Interviewer: How does a small helical protein hold a surface that is greasy in the middle but lined with polar loops and acidic side chains? That is the problem posed by this target, a Bet v 1-type allergen domain from a fungus of the class Sordariomycetes. Every structure and every effect on binding discussed here is computed by a model, and none has been measured in a laboratory.
The target's sequence is: MDKEKTHEVVRVIDAPVSEVWAIISAFGSERLWFPGVVKSSLDGFGIGAVRTLTFDNGTVVHERLEVADPQTHTIRYLILDGVPNTTNPRGTLRPNGIEGDKTEFSWSGASDWTDPSFKPVLAGILDEMFKGCMDAVAQKLK
The starting binder, a minibinder of 76 residues, is: MKKEKYYKKVIKFLLYVDFGSIFVTILFLLQLVKTGEISARELIDFLEEKKKKNGGKFKKLFDAVIDYLKNKIKKQ

A model of the two together, with the target as the first chain:
């Protein structure tokens, strides 16, 4: 049962998809690229593993890996800590190679809702977060 | 009491931290409002002050969260 997307950002990255994939699929190494992450680790192997992200203000986030498919370049994760006014909040990353050794990089969030009036607010938060993270990936690959 | 003082210290500290984690911070603080650990007014005040310190960066995001919280207060 697929959930409707809360928000999706699509950006073109001036780098081959193999390089974008190498960054985003390095689970446990997010401190090397993810803005604001100062510690990162991975507990477990493959699908079901949980990454822990510690941010520069001390906030800690735990995410369970549900999809990591190198053939479709798809990553999906469940945010175990939850997101306000949602149930089972998930993120999906999907870079796709396009002409000119560039990548069309999609990042989306989806969830069920306990308070759907929050949806536009969360979409705005995700818009800024996803754009900032995509900029960080692009910068890393320059 | 101890929890309440802790969260007030956390809120005050978060006014001064870098923007890299602000989105995670906002989501965390919204959760505290939902659980009653802090009030919606306290979070509104935090967001107004953070908006000023950001020099207008992310204004639309701060305004959207503030408006959401104000609407919850008006429902009383």
């Amino acid at each position: 049962m697929d959930k409707e997307k809360t928000h999706e950002v699509v950006r073109v990255i001036d780098a081959p998809v193999s390089e974008v994939w190498a960054i985003i699929s390095a689970f446990g190494s997010e401190r090397l690229w993810f803005p604001g992450v100062v510690k990162s680790s991975l507990d477990g192997f493959g699908i079901g593993a949980v990454r822990t992200l510690t941010f520069d203000n001390g906030t800690v986030v735990h995410e369970r890996l549900e999809v990591a498919d190198p053939q479709t370049h798809t990553i999906r994760y469940l945010i175990l800590d939850g997101v306000p006014n949602t149930t089972n909040p998930r993120g999906t990353l999907r870079p796709n190679g396009i002409e000119g050794d560039k990548t069309e990089f999609s990042w989306s969030g989806a969830s069920d809702w306990t308070d759907p009036s929050f949806k536009p607010v969360l979409a705005g938060i995700l818009d800024e977060m996803f754009k900032g993270c995509m900029d960080a990936v692009a910068q890393k690959l320059k | 009491m101890k929890k309440e003082k802790y969260y007030k210290k956390v809120i005050k500290f978060l006014l001064y931290v870098d923007f890299g984690s602000i989105f995670v911070t906002i989501l965390f603080l919204l959760q505290l409002v939902k659980t009653g650990e802090i009030s919606a007014r306290e979070l509104i005040d935090f967001l107004e002050e953070k908006k000023k310190k950001n020099g207008g960066k992310f204004k639309k995001l701060f305004d959207a969260v503030i408006d959401y919280l104000k609407n919850k207060i008006k429902k009383q």

Designer: The target's greasy patch comes from helix residues such as Phe118, Val121, Ile125 and Met129, with Pro84 on a neighbouring loop. Around it lie Asp56, Asn57, Asn85 and Asp115, which are polar or charged, and Glu128 sits beside the grease. The starting binder covers this mainly with its helices 2 and 4. It is the first reference, and a mutant replaces it only by ranking higher.

Interviewer: Take F23L with V24Y, both on the binder's helix 2. What do the old side chains do?

Designer: Phe23 packs against the target's Ile125, Glu128 and Met129, and Val24 against Phe55 and Thr59. The double mutant ranks level with the reference, which stays. Leu23 keeps Ile125 and Met129 but loses Glu128, while Tyr24 adds Val61. Elsewhere, Tyr68 of the binder loses its hydrogen bond to Asp115. A plausible reading is that the larger Tyr24 offsets the smaller Leu23.

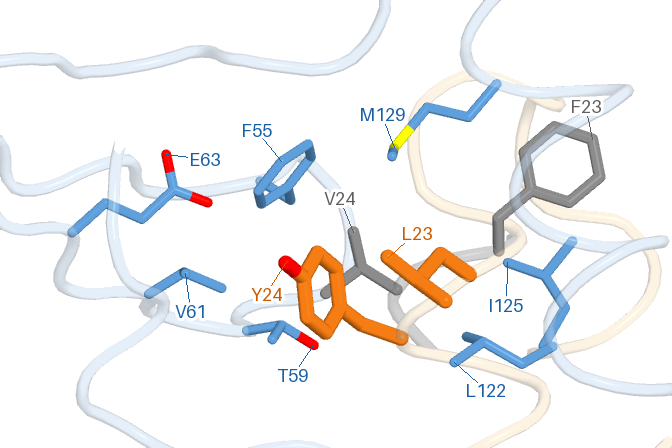
F23L and V24Y, with the old side chains in gray, the new ones in orange and target residues including Phe55, Val61, Ile125 and Met129 in blue. Only one of the repeated predictions is pictured each time, with dashes for its possible hydrogen bonds; the description keeps to bonds found in a majority of the models.

Interviewer: Next is L27G, one turn further along helix 2.

Designer: Leu27 sits on the target's Pro84 and Ile125. Without it, the mutant ranks lower. The model gives no reliable placement for Gly27, so its contacts can't be read, but glycine has no side chain to cover that greasy pair, which probably matters.

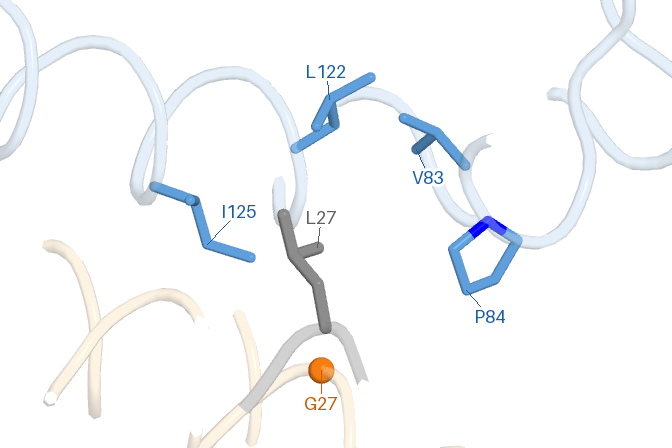
L27G beside the target's Val83, Pro84, Leu122 and Ile125.

Interviewer: What about S21L together with V65W?

Designer: Ser21, near the start of helix 2, touches the target's Phe55 and hydrogen-bonds to Asp56 and Asn57. Val65, on helix 4, packs against Val121. This pair ranks lower, and neither new side chain is placed with confidence. Leucine cannot replace serine's hydrogen bonds, which may contribute, but the bulky Trp65 could equally be at fault.

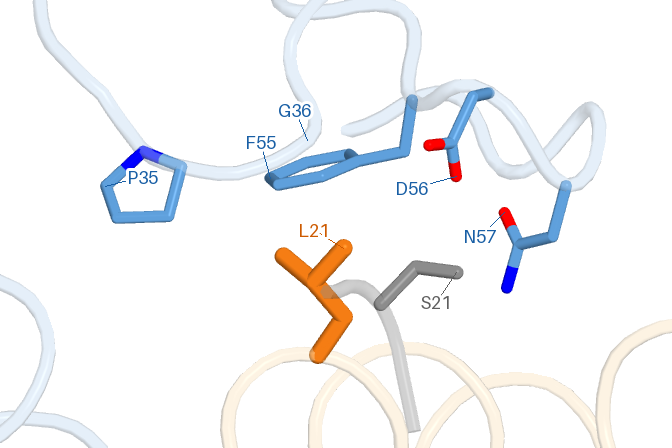
S21L near the target's Phe55, Asp56 and Asn57.

Interviewer: D18P changes the loop before helix 2. Does Asp18 have a partner?

Designer: No, it makes no steady contact with the target. The mutant ranks level, and the reference is kept. Pro18 isn't confidently positioned either. Presumably a residue with no partner has little to lose here.

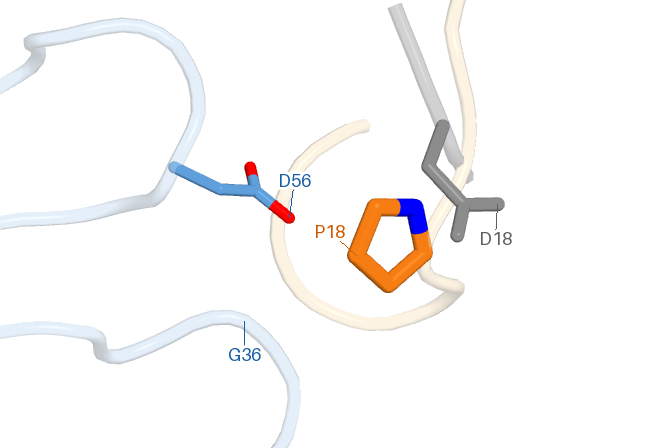
D18P in the binder's loop, with the target's Gly36 and Asp56.

Interviewer: Now L30K with Y68F, one mutation on helix 2 and one on helix 4.

Designer: Leu30 packs on the target's Pro84 and Phe118. Tyr68 hydrogen-bonds to Asn85 and Asp115 while resting on Phe118 and Val121. Together the mutations rank lower, with no dependable view of the new contacts. Two losses are possible: Lys30 brings charge to a greasy spot, and Phe68 lacks the hydroxyl. This mutant can't separate them.

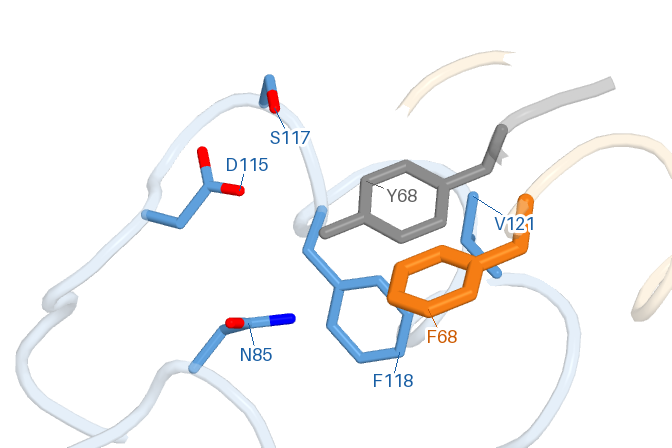
Y68F laid onto the earlier design's pose, near the target's Asn85, Asp115, Phe118 and Val121.

Interviewer: Y68F also appears with F13L, against the same reference. What does Phe13 contribute?

Designer: Very little: from helix 1 it only grazes the target's Asn57. This mutant ranks level and isn't carried forward. Its new side chains are too uncertainly placed to interpret. Still, Y68F is tolerated in this company, which shifts suspicion in the previous pair towards L30K without proving it.

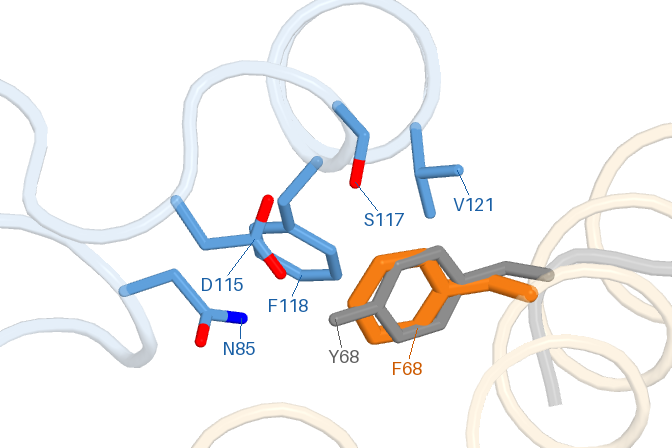
Y68F in the mutant that also carries F13L, near the target's Asn85, Asp115, Phe118 and Val121.

Interviewer: Then V24A with L27V, which trims two greasy side chains on helix 2.

Designer: Val24 covers the target's Phe55 and Thr59, and Leu27 covers Pro84 and Ile125. The trimmed mutant ranks lower. The model is unsure where either new side chain goes. Less greasy surface is a likely reason, though the share owed to each mutation is unknown.

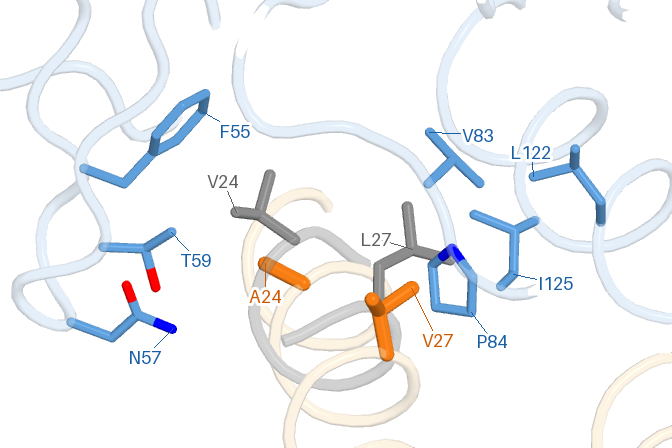
V24A and L27V near the target's Phe55, Thr59, Pro84 and Ile125.

Interviewer: L27M keeps position 27 greasy and of similar size. Is that enough?

Designer: The leucine being replaced still sits on Pro84 and Ile125 of the target, and the methionine mutant ranks lower. No trustworthy contacts are available for Met27, so they don't explain the result. Greasiness alone evidently isn't sufficient in the model's view.

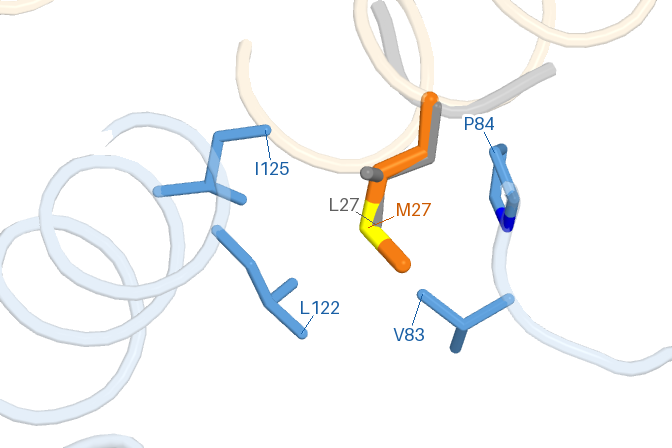
L27M beside the target's Val83, Pro84, Leu122 and Ile125.

Interviewer: Consider V17I, in the loop before helix 2, alongside Y68L.

Designer: Val17 has no steady contact with the target, whereas Tyr68 has its hydrogen bonds to Asn85 and Asp115 and its packing on Phe118 and Val121. The pair ranks lower, again without a clear picture of the new side chains. Leu68 lacks both the hydroxyl and the aromatic ring. Since Y68F was tolerated beside F13L, the missing ring may matter more, but V17I could also contribute.

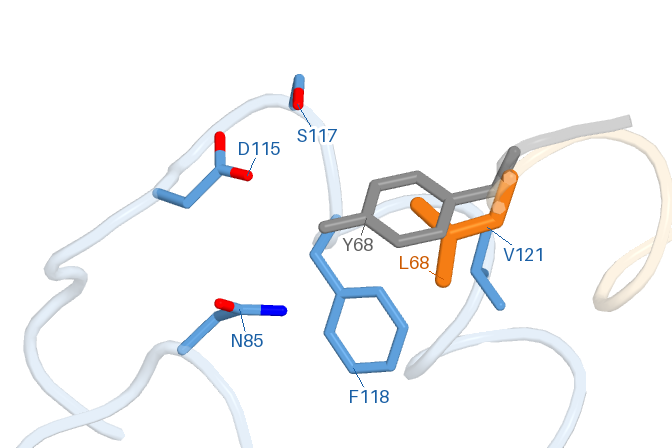
Y68L laid onto the earlier design's pose, near the target's Asn85, Asp115, Phe118 and Val121.

Interviewer: Position 17 comes up again, alone this time, as V17A.

Designer: The old valine is the same one, with no steady partner. This mutant ranks far higher and becomes the new reference. Ala17 itself only brushes the target's Asn57, but its neighbours gain: the backbone of Phe13 hydrogen-bonds to Asn57, Val24 reaches Val61, and Thr25 hydrogen-bonds to Thr59. Perhaps the smaller side chain lets this end of the binder settle closer.

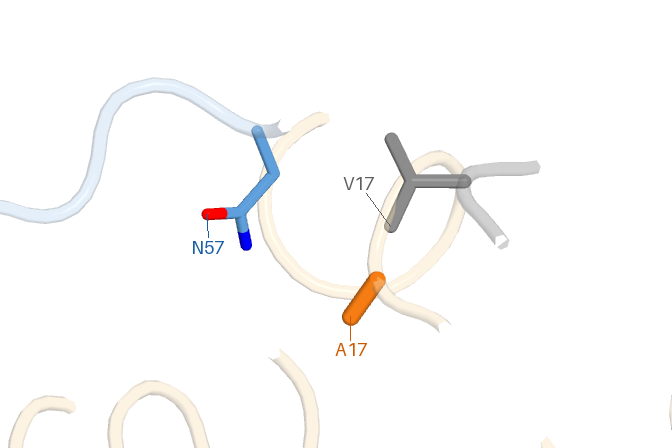
V17A beside the target's Asn57.

Interviewer: Against that new reference, F23R comes with K72E. Which contacts are at stake?

Designer: Phe23 packs on Ile125, Glu128 and Met129 of the target, and Lys72, on helix 4, forms a salt bridge with Asp115. The double mutant ranks far lower, and the new contacts can't be read with any confidence. Glu72 would set a negative charge near the negative Asp115, and Arg23 would put a charge beside grease. Either could hurt, and the pair doesn't tell them apart.

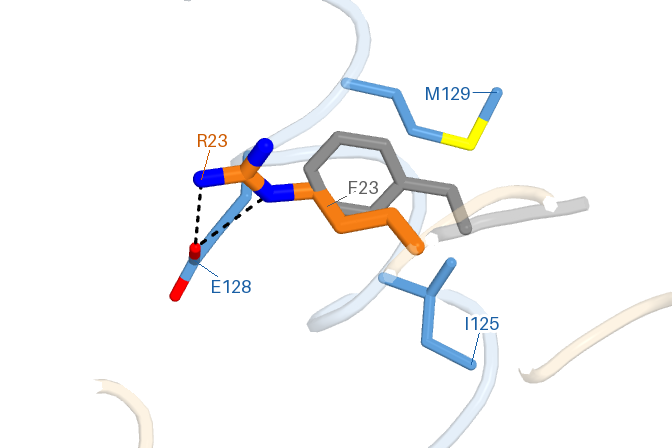
F23R near the target's Ile125, Glu128 and Met129.

Interviewer: F23I is a gentler change at the same place. How does it do?

Designer: Here too Phe23 starts on Ile125, Glu128 and Met129, and the mutant ranks far lower. Yet Ile23 touches the same three residues. The visible losses are elsewhere: Phe13's backbone hydrogen bond to Asn57, Phe19's packing on Pro35, and Ser21's on Phe55. Isoleucine lacks the aromatic ring, but F23L ranked level beside V24Y in the earlier reference, so the contacts leave the size of this drop unexplained.

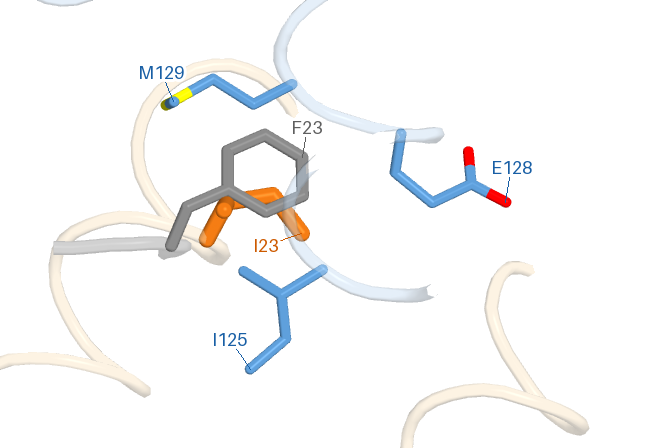
F23I near the target's Ile125, Glu128 and Met129.

Interviewer: F19Y and L30F arrive together, one in the loop and one on helix 2.

Designer: Phe19 packs against the target's Pro35 and Gly132, and Leu30 against Pro84 and Phe118. This mutant ranks far lower, so the reference stands. Neither new side chain has a settled position in the model. Tyr19 adds a polar hydroxyl and Phe30 adds bulk, and either might fit poorly, but there is no way to divide the blame.

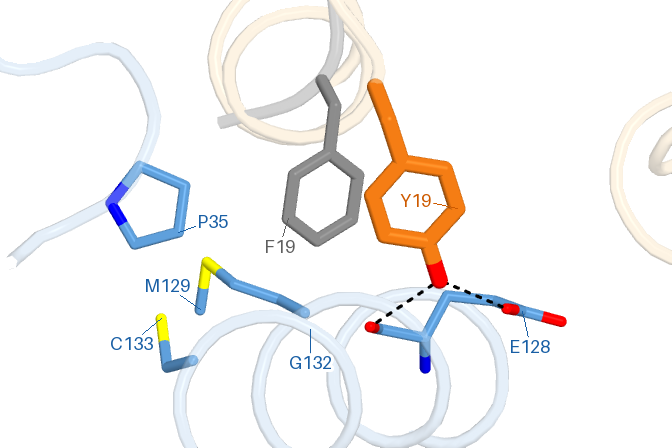
F19Y near the target's Pro35, Met129 and Gly132.

Interviewer: What if position 30 gets smaller instead, as in L30V with L61V?

Designer: Leu30 covers Pro84 and Phe118, and Leu61, on helix 4, covers the target's Ile125. The mutant ranks higher and is the new reference. Both valines keep their predecessors' contacts. Around them, Lys34 now packs on Asn85, Phe58 on Glu128 and Ala64 on Val121. Slimmer side chains may allow a closer fit, but the credit belongs to the pair.

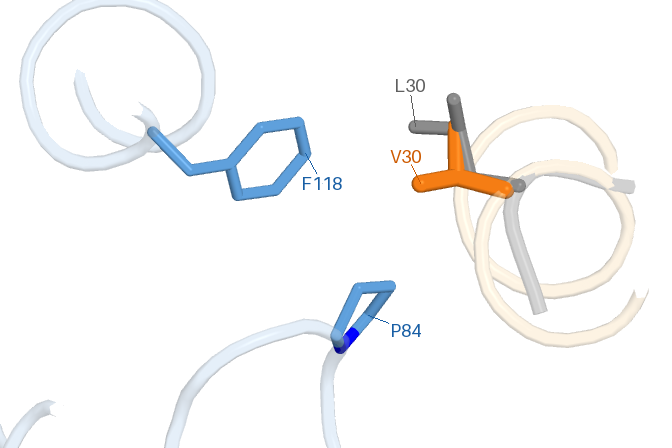
L30V beside the target's Pro84 and Phe118.

Interviewer: Building on that, S21G is combined with K34N, at opposite ends of helix 2.

Designer: Ser21 packs on the target's Phe55 and hydrogen-bonds to Asp56, while Lys34 both hydrogen-bonds to and packs on Asn85. This pair ranks higher, and the reference changes again. Gly21 merely skims Phe55 and Asn57, but Asn34 keeps the hydrogen bond to Asn85. Ala17 now packs on Asn57, Phe19 reaches Met129, and the side chain of Gln31 hydrogen-bonds to the backbone of Asp81. The salt bridge from Lys72 to Asp115 disappears. The gains may outweigh that loss, but they can't be assigned to one mutation.

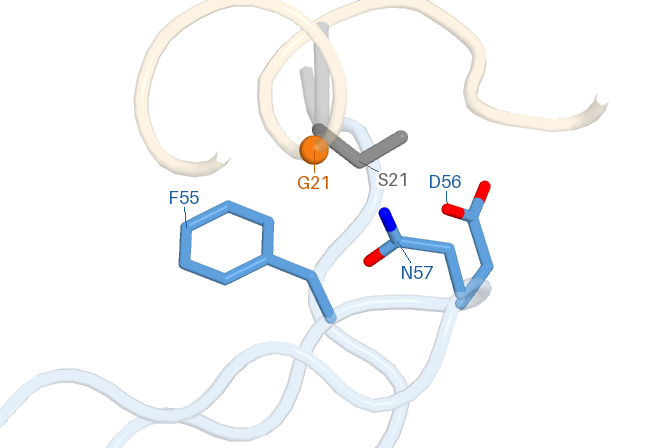
S21G near the target's Phe55, Asp56 and Asn57.

Interviewer: N34Y then puts an aromatic ring at the new asparagine. What happens?

Designer: Asn34 holds its hydrogen bond to the target's Asn85. The tyrosine mutant ranks lower. Tyr34 packs on Asn85 but no longer hydrogen-bonds to it, so a polar partner probably suits this spot better than a large ring.

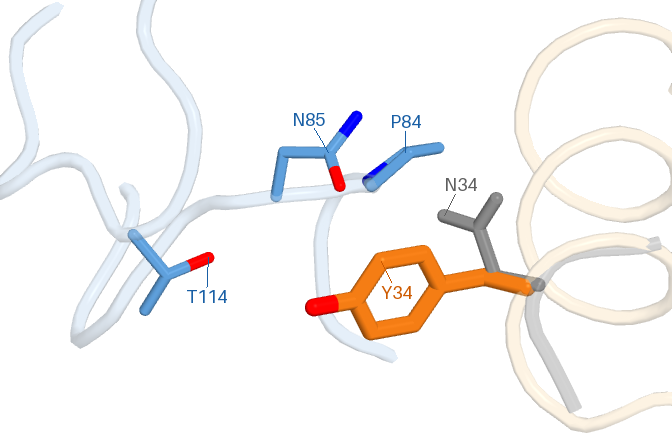
N34Y near the target's Pro84, Asn85 and Thr114.

Interviewer: And F13L by itself, in this reference?

Designer: Phe13 still makes only a light touch on Asn57. The mutant ranks level, so the reference is unchanged. Leu13 shows a backbone hydrogen bond to Asn57. Because the backbone makes that bond, the identity of the side chain may count for little.

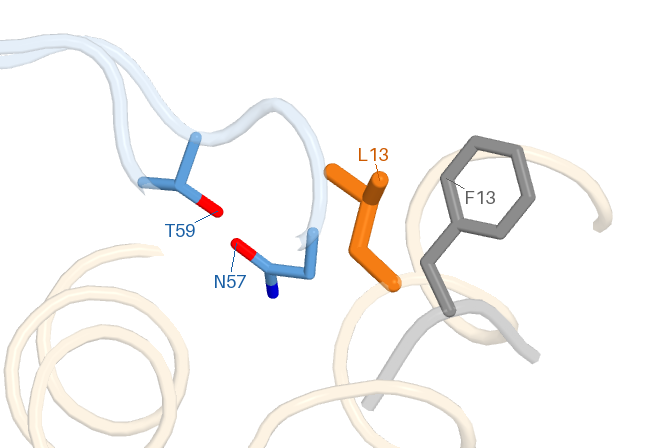
F13L near the target's Asn57 and Thr59.

Interviewer: N34Q comes with F58K, which swaps an aromatic residue for a charged one in the loop before helix 4.

Designer: Asn34 hydrogen-bonds to Asn85, and Phe58 packs on the target's Glu128. The double mutant ranks lower. Gln34 retains its hydrogen bond, and the salt bridge from Lys72 to Asp115 returns, but Lys58 finds no steady partner, despite the opposite charge on Glu128. Losing the Phe58 contact is the likelier cause, though N34Q isn't cleared.

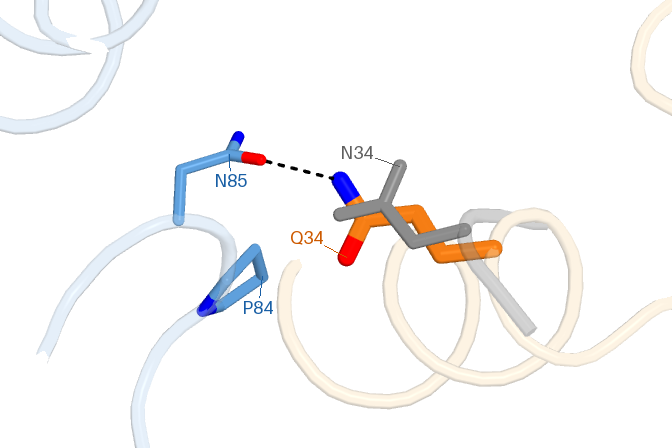
N34Q near the target's Pro84 and Asn85.

Interviewer: Which design is best overall, then?

Designer: The reference that carries V17A, L30V, L61V, S21G and K34N. It ranks far higher than the starting binder, and the model is confident in its predicted interface.
The best design's sequence is: MKKEKYYKKVIKFLLYADFGGIFVTILFLVQLVNTGEISARELIDFLEEKKKKNGGKFKKVFDAVIDYLKNKIKKQ

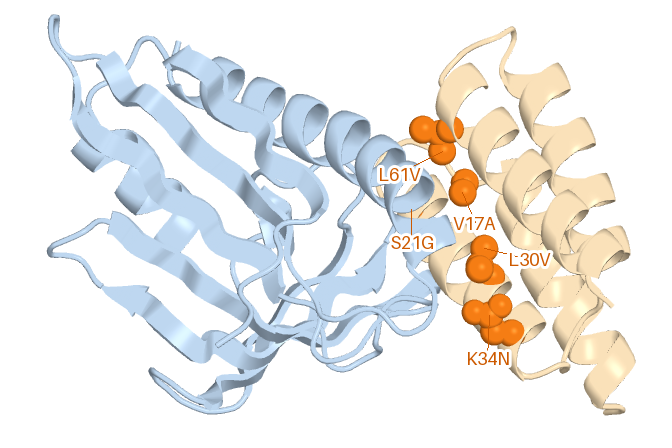
The whole final complex, with the target in pale blue, the binder in pale orange and the side chains that differ from the start as orange spheres.

Interviewer: What does this target want from a binder?

Designer: The predictions favor a greasy core on helix 2. Leu27 is its clearest anchor, packing on Pro84, Phe118, Leu122 and Ile125: glycine and methionine each rank lower there, as does valine alongside V24A. Phe23 belongs against Ile125, Glu128 and Met129. Isoleucine alone ranks far lower, arginine does so beside K72E, and leucine holds level only beside V24Y in the first reference. At position 30, valine is part of a better pair, while lysine and phenylalanine appear only in worse ones.

On helix 4, small greasy residues at 61, 64 and 65 cover Ile125 and Val121. Tyr68 adds packing on Phe118 and hydrogen bonds to Asn85 and Asp115. Phenylalanine may be tolerated there, while leucine looks riskier, though its only test included V17I.

The edges need polarity and restraint. Asn34 suits Asn85 better than tyrosine does, Thr25 hydrogen-bonds to Asn57 and Thr59, and Gln31 reaches the backbone of Asp81. In the loop before helix 2, alanine at 17 is the best-supported single change, and Phe19 packs on Pro35, Met129 and Gly132. Phe58 seems worth keeping beside Glu128.

What to avoid, on these predictions, is changing Leu27, placing charge in the greasy core, or putting a negative charge near Asp115. The last two warnings rest on paired mutations, so they are cautions rather than rules.